# Shaping a minibinder against Death on curing protein

The binder covered a largely helical face of Death on curing protein from Pseudomonadota, where nonpolar side chains lay among arginines and acidic residues.

Target sequence: MTGVAMKNWRWVEPAVIYAVHDRQLSEHGGSEGIRNADGIERALACPRNLAASGAPDASDLAAAYAFGLAKNHGFMDGNKRTAWIAARLFLADNGYRLRFQPVDAIQLMEGVAGGVIGEDELARWFRDRLVEA

Starting binder, 83 residues: EILEELAEEFRRLFKEFIKDGNKDEETMEEEFLDVFFDLFFRHTDDGSDDDDEDWIEWADLFIDFFRDFRKLFREFLEELKKR

In silico complex, binder last:
């Protein structure tokens, strides 16, 4: 069996995630910063844990980023934006992009944040729209 | 145009980086990243409460420019390694 499952993924740098979120808080007048750093660190570990324990594809890993950040309460109102950007950066860094309509992405991330869309469904949504860059 | 401003600021920073000498790649990346965030958010810092769909478009813009940032940074990194 080949080592295809051991692909060298380019992970999103945590500093980029924190910077994006901090700037969003400045824009919306929030001063709460990163109150739950443990939640964010756990969310950022999810895709790495998935890669270590299985054979995920790029869409599985992007979904792990977005789902973990949207659900782990590291931030108040910026979680959807941060989650979306993290998934998009991961895909872009690994040679992929998404083809989608903005209204569908908004509905997707609201469903994820609201608990009606699970991680596997999120991965399928990405996979259906994934295009090699 | 944000990309043209980025390139101009990066050239200016790179000249200073070369002049100072002995700065490592990680320090250069941090300084370039700081400039990227300051410039990008300044030009796109008109978040509106009225239009939730704008953040998806903002995110598209961010991803495109961040990809350009990485590409541009890589070019300066290659030039640094030659010196």
């Amino acid at each position: 069996m080949t080592g295809v499952a051991m692909k060298n993924w380019r992970w999103v740098e945590p500093a980029v995630i924190y910077a994006v979120h901090d700037r969003q808080l400045s824009e919306h007048g929030g001063s709460e910063g990163i109150r739950n750093a443990d939640g964010i660190e756990r969310a950022l570990a999810c895709p790495r844990n998935l890669a270590a324990s299985g054979a995920p594809d790029a869409s599985d890993l992007a979904a792990a980023y977005a789902f973990g950040l949207a659900k782990n309460h590291g931030f108040m109102d910026g979680n959807k934006r941060t989650a979306w950007i993290a998934a998009r950066l991961f895909l872009a860094d690994n040679g992929y992009r998404l083809r989608f309509q903005p209204v569908d992405a908004i509905q997707l991330m609201e469903g994820v944040a609201g608990g009606v869309i699970g991680e596997d469904e999120l991965a399928r949504w990405f996979r259906d729209r994934l295009v090699e860059a | 145009e944000i990309l043209e401003e980025l390139a101009e600021e990066f050239r200016r920073l790179f000249k200073e980086f070369i002049k100072d000498g002995n700065k490592d790649e990680e320090t250069m990346e941090e300084e370039f990243l700081d400039v990227f965030f300051d410039l990008f958010f300044r030009h796109t810092d008109d978040g509106s409460d009225d239009d939730d769909e704008d953040w998806i478009e903002w995110a598209d813009l961010f991803i495109d420019f961040f990809r350009d940032f990485r590409k541009l940074f890589r070019e300066f990194l290659e030039e640094l390694k030659k010196r």

The binder's second helix lay against target Val16, Ala19, Val20 and Arg23. Its third ran across target Trp84, Ile85, Leu89 and Ile106, forming salt bridges with target Arg88 and Asp93. All structures and binding effects here were computed, and none was tested experimentally.

Each variant was built on the current lead, the best design so far, and compared with it. Residues belong to the binder unless marked as the target's.

## 1. Glu25→Leu, Ser48→Gly, Ile56→Met

With Glu25→Leu, Ser48→Gly and Ile56→Met, expected binding was on par with the starting design's. Positions 25 and 48 made no lasting contact before or after. Methionine, also nonpolar, took over isoleucine's packing against target Trp84, Phe100, Pro102, Ala105 and Ile106. The mutations were not kept.

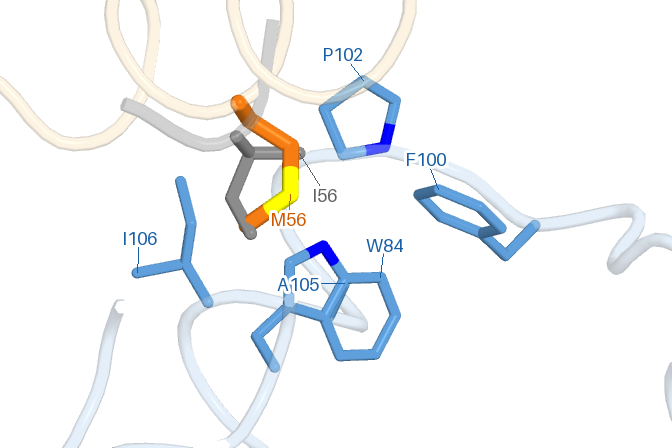
Ile56→Met beside target Trp84, Phe100, Pro102 and Ile106, with the old side chain gray, the new one orange and target residues blue. These views use one predicted model apiece and draw its polar contacts as dashes; the description keeps to bonds found in a majority of the models.

## 2. Ala59→Met, Phe62→Leu

Under Ala59→Met and Phe62→Leu, the predicted interface became weaker. Ala59 had rested on target Ile85, and Phe62 on target Val20, Ile85 and Leu89. Crowding at 59 or underfilling at 62 was plausible, but the variant could not be placed reliably enough to tell.

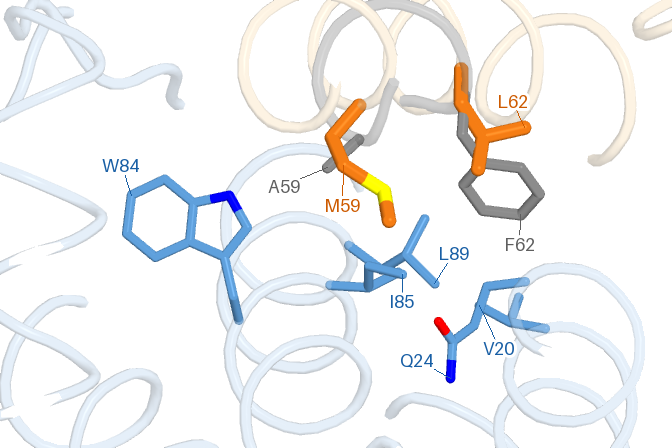
Ala59→Met and Phe62→Leu near target Val20, Ile85 and Leu89.

## 3. Asp38→Glu, Phe62→Tyr

The Asp38→Glu, Phe62→Tyr variant lost predicted affinity. Its position on the target was again uncertain. Lengthening Asp38 may have disturbed its salt bridge with target Arg23, or tyrosine's hydroxyl may have suited the nonpolar surroundings of Phe62 poorly.

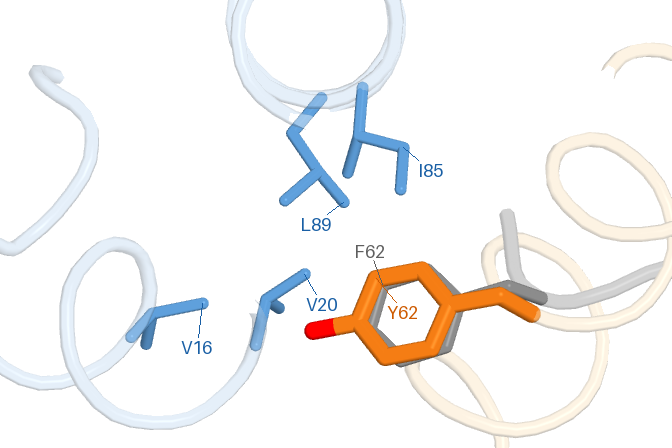
Phe62→Tyr near target Val16, Val20, Ile85 and Leu89.

## 4. Phe41→Met, Ala59→Gly

Phe41→Met with Ala59→Gly left the modeled complex about as stable as before. Methionine preserved the packing on target Arg23 and reached target Glu27, while glycine, lacking alanine's methyl group, only grazed target Ile85. The starting design remained the current lead.

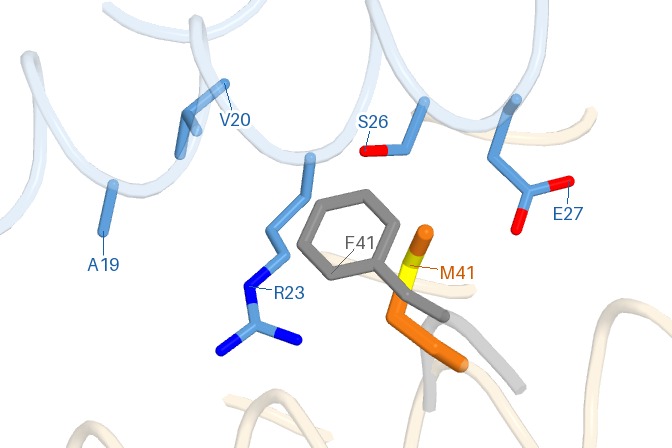
Phe41→Met beside target Arg23 and Glu27.

## 5. Glu30→Ile, Trp55→Phe

For Glu30→Ile with Trp55→Phe, expected binding was stronger than the current lead's. Neither residue at 30 held a steady contact. The smaller ring at 55 kept target Arg81 and Trp84 but exchanged target Met109 for Ile85. Asp50 gained a backbone hydrogen bond, and Asp52 a salt bridge, with target Arg81. Phenylalanine may have fitted better, although its effect was not isolated. Both mutations were carried forward.

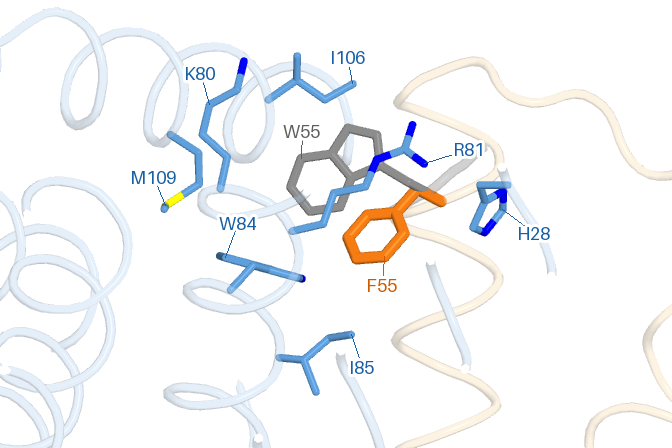
Trp55→Phe among target Arg81, Trp84, Ile85 and Met109.

## 6. Phe41→Ile, Asp51→Arg

Under Phe41→Ile and Asp51→Arg, the computed interface weakened. Isoleucine retained the packing on target Arg23 and Glu27, while loop position 51 lost its faint contact with target Arg81. Reversing a charge near that arginine may have been costly, but the contacts explained little.

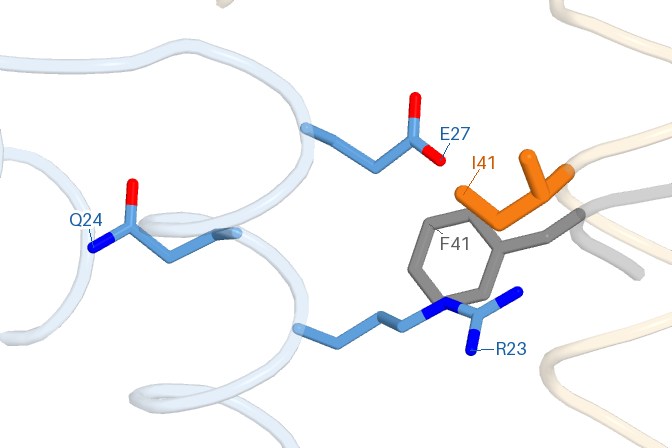
Phe41→Ile beside target Arg23 and Glu27.

## 7. Phe37→Met, Asp38→His, Phe55→Asn

The variant carrying Phe37→Met, Asp38→His and Phe55→Asn lost predicted affinity. Positions 37 and 38 gave up packing and a salt bridge, respectively, with target Arg23. Asn55 hydrogen-bonded to target Arg81 but abandoned target Trp84 and Ile85, and the bonds from Asp50 and Asp52 to that arginine disappeared. The new hydrogen bond apparently could not repay these losses.

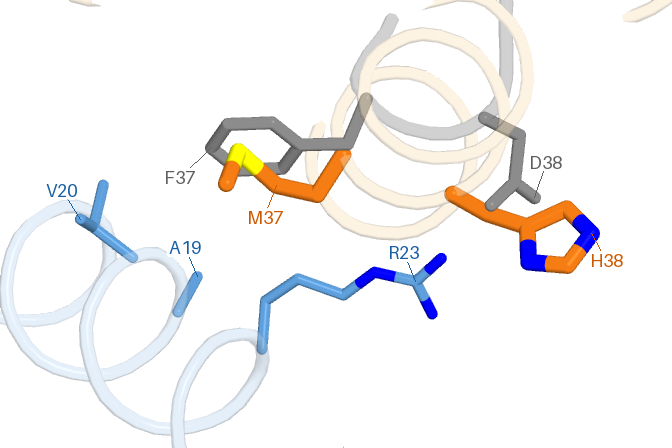
Phe37→Met and Asp38→His near target Ala19, Val20 and Arg23.

## 8. Phe37→Trp, Asp52→Trp, Phe55→Tyr

Together, Phe37→Trp, Asp52→Trp and Phe55→Tyr destabilized the modeled complex. Position 37 shifted from target Ala19 toward Gln24. Trp52 packed broadly but sacrificed the salt bridge with target Arg81, while Tyr55 hydrogen-bonded to that residue's backbone and left target Trp84. Phe62 also lost target Val20, suggesting that the added bulk displaced useful packing.

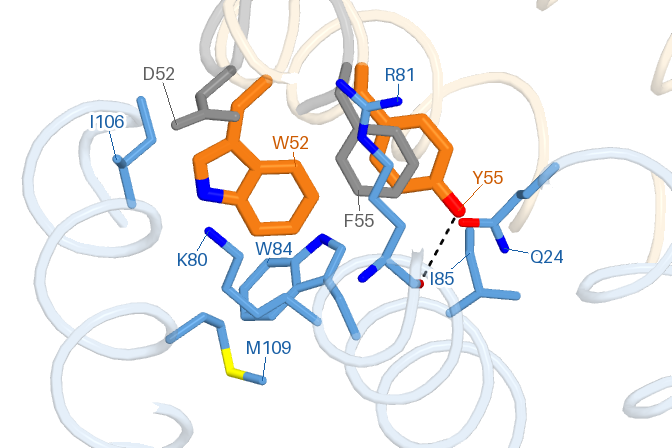
Phe55→Tyr and Asp52→Trp around target Arg81, Trp84, Ile85 and Ile106.

## 9. Leu33→Arg, Phe37→Leu

With Leu33→Arg and Phe37→Leu, expected binding was far weaker than the current lead's. Arg33 kept leucine's contact with target Val16 and added a salt bridge to target Glu13. Leu37 held target Ala19 but released Val20 and Arg23, and Phe62 also lost target Val20. Adding charge beside a nonpolar patch while thinning its cover may explain the drop.

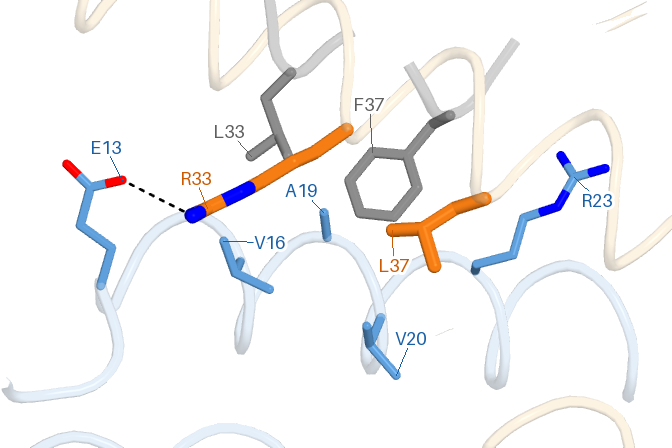
Phe37→Leu and Leu33→Arg near target Glu13, Val16, Ala19 and Val20.

## 10. Ser48→Arg, Arg74→Asp

Under Ser48→Arg and Arg74→Asp, the predicted interface was neither stronger nor weaker. Position 48 lost a glancing contact with target Glu27. Asp74 turned a like-charge encounter with target Arg10 into a salt bridge, but Arg70 now approached the same arginine, perhaps offsetting the benefit. Neither mutation was kept.

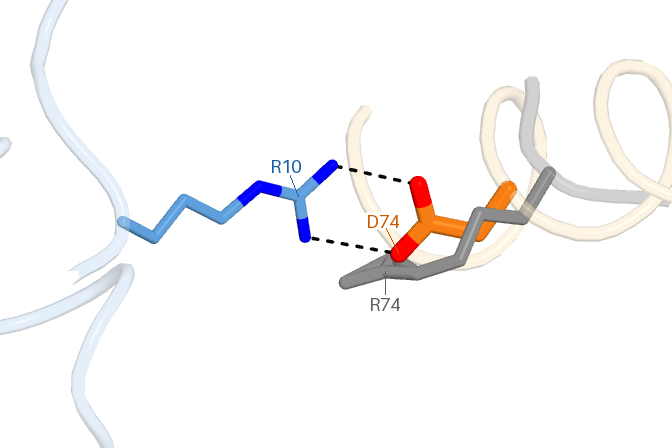
Arg74→Asp beside target Arg10.

## 11. Glu29→Thr, Gly47→Pro

The Glu29→Thr, Gly47→Pro variant gained predicted affinity. Neither original residue had a steady contact, and the replacements only brushed the target, Thr29 at Glu13 and Pro47 at Glu27 and Arg81. Ser48, however, gained a backbone hydrogen bond with target Arg81, and Phe62 packed on target Leu89. Proline may have stiffened the loop, while threonine removed a negative charge near a target glutamate. This became the current lead.

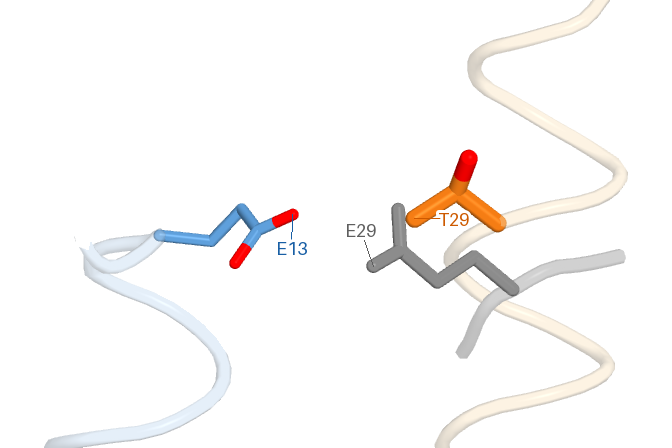
Glu29→Thr beside target Glu13.

## 12. Glu53→Tyr, Ile56→Met

Glu53→Tyr with Ile56→Met stabilized the modeled complex. Glutamate had touched only target Ile106, whereas tyrosine also covered target Pro102 and Val103, a nonpolar surface suited to a ring. Met56 exchanged target Phe100 for Ala105, and Asp46 gained a salt bridge with target Arg23. Met56 had appeared in a neutral variant, so tyrosine seemed the likelier contributor, though the backgrounds differed. Both were carried forward.

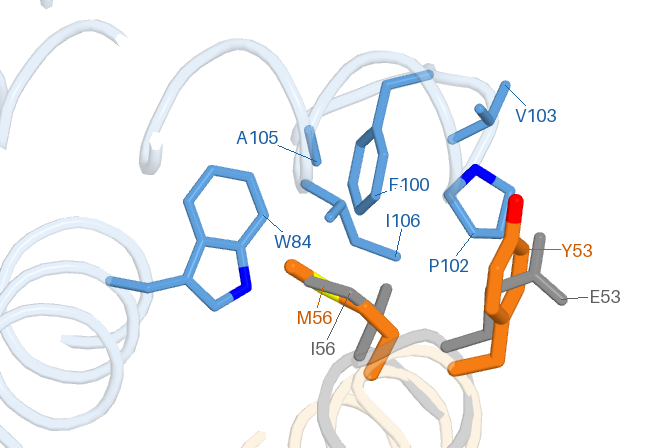
Ile56→Met and Glu53→Tyr against target Trp84, Pro102, Val103 and Ile106.

## 13. Ser48→Trp, Trp58→Met

For Ser48→Trp with Trp58→Met, expected binding fell below the current lead's. Position 48 lost its backbone hydrogen bond with target Arg81, and position 58 its packing on target Ile85. Phe37 also came away from target Val16, Ala19 and Val20, suggesting that the binder had shifted.

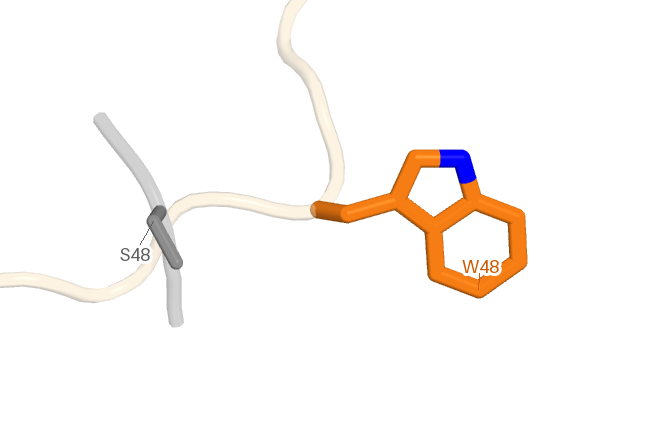
Ser48→Trp, with the old binder overlaid on the new pose and no target residue near enough to draw.

## 14. Phe55→Trp, Trp58→Tyr

Under Phe55→Trp and Trp58→Tyr, the computed interface became much weaker. Trp55 kept phenylalanine's partners and added a hydrogen bond to target Gln24, but Tyr58 no longer reached target Ile85. Ser48 lost target Arg81, and Tyr53 lost target Ile106. The ring sizes at these neighboring helix positions probably mattered more than the extra bond.

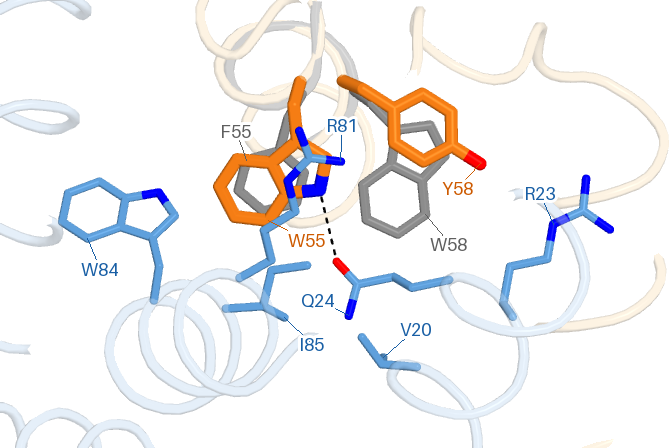
Phe55→Trp and Trp58→Tyr near target Gln24, Arg81, Trp84 and Ile85.

## 15. Met56→Asn, Phe66→Leu

The Met56→Asn, Phe66→Leu variant lost a great deal of predicted affinity. Asn56 hydrogen-bonded to target Trp84 and the backbone of target Pro102, but gave up packing on target Trp84, Ala105 and Ile106. Leu66 kept target Leu89 and lost target Val16. Burying an amide costs its bonds to water, so the new hydrogen bonds probably offered little compensation.

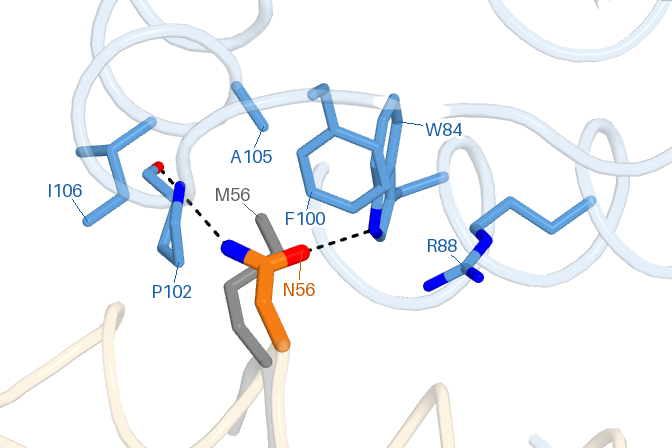
Met56→Asn among target Trp84, Pro102, Ala105 and Ile106.

## 16. Phe37→Leu, Phe62→His

Phe37→Leu with Phe62→His greatly destabilized the modeled complex. Leu37 retained target Ala19 but released Val16 and Val20. The more polar His62 lost all of phenylalanine's packing on target Val20, Ile85 and Leu89, and Trp58 also left target Ile85. Uncovering this nonpolar center was the likely cost.

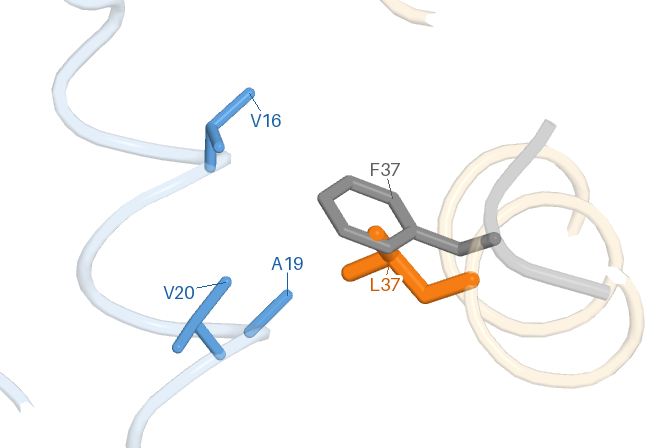
Phe37→Leu near target Val16, Ala19 and Val20.

## 17. Phe37→Leu, Phe66→Tyr, Arg74→Phe

With Phe37→Leu, Phe66→Tyr and Arg74→Phe, expected binding was stronger than the current lead's. Leu37 only skimmed target Val16 and Ala19, and position 66 also left that valine, but Phe62 now covered it. Tyr66 kept target Leu89 and hydrogen-bonded to target Asp93, while Phe74 replaced like-charge proximity with packing on target Arg10. Asp64 gained a salt bridge with target Arg97, and Arg67 a hydrogen bond to the backbone of target Tyr96. Leu37 was thus tolerable in this company, so the earlier losses could not simply be blamed on it. All three mutations were kept.

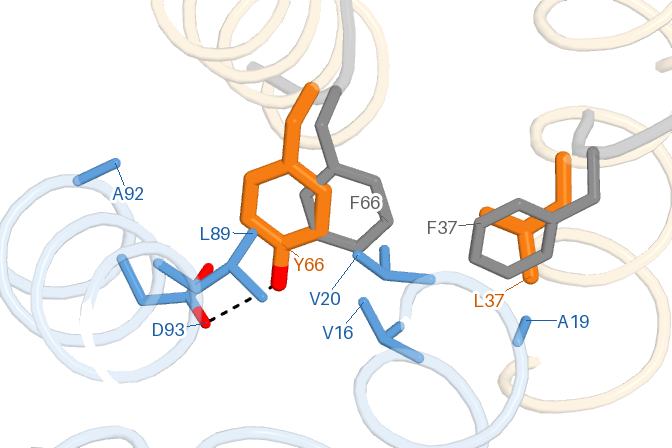
Phe66→Tyr and Phe37→Leu near target Val16, Ala19, Leu89 and Asp93.

## What the predictions favored

Variant 17 was the best design, with a confidently modeled interface and far stronger predicted binding than the start. It combined the mutations of variants 5, 11, 12 and 17.

Final binder: EILEELAEEFRRLFKEFIKDGNKDEETMTIEFLDVFLDLFFRHTDDPSDDDDYDFMEWADLFIDFYRDFRKLFFEFLEELKKR

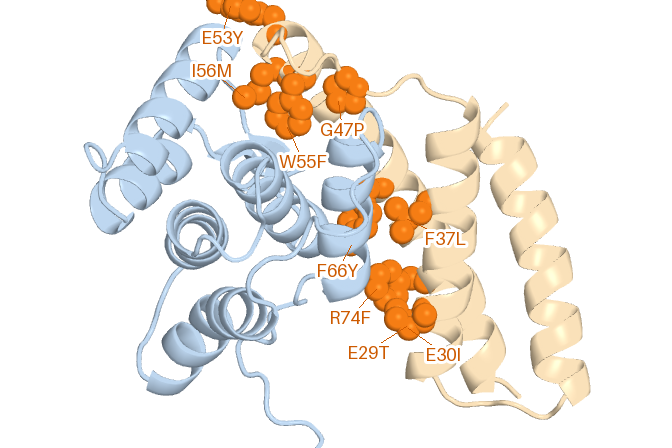
The final complex, with the target pale blue, the binder pale orange and side chains differing from the start as orange spheres.

Because mutations came in groups, preferences at single positions remained inferences. The predictions favored a nonpolar core on the binder's third helix. Phe55, Trp58 and Phe62 covered target Ile85 and its neighbors, and every variant replacing one of these three fared worse. Ile63 packed on target Leu89. The target patch around Trp84, Pro102 and Ile106 suited methionine or isoleucine at 56, with tyrosine at 53.

Around that core, the models favored acidic residues at 46, 52, 60 and 64, facing target Arg23, Arg81, Arg88 and Arg97, respectively. Tyr66 and Arg70 met target Asp93, Phe74 lay on target Arg10, and the loop carrying Pro47 and Ser48 held target Arg81. On the second helix, nonpolar Leu33 and Phe41 covered target Val16 and Ala19, while position 37 could shrink when other contacts compensated.

The predictions disfavored polar residues in the core, charge at 33, extra bulk at 52 and 55, and hydrogen bonds or salt bridges gained at the expense of nonpolar packing.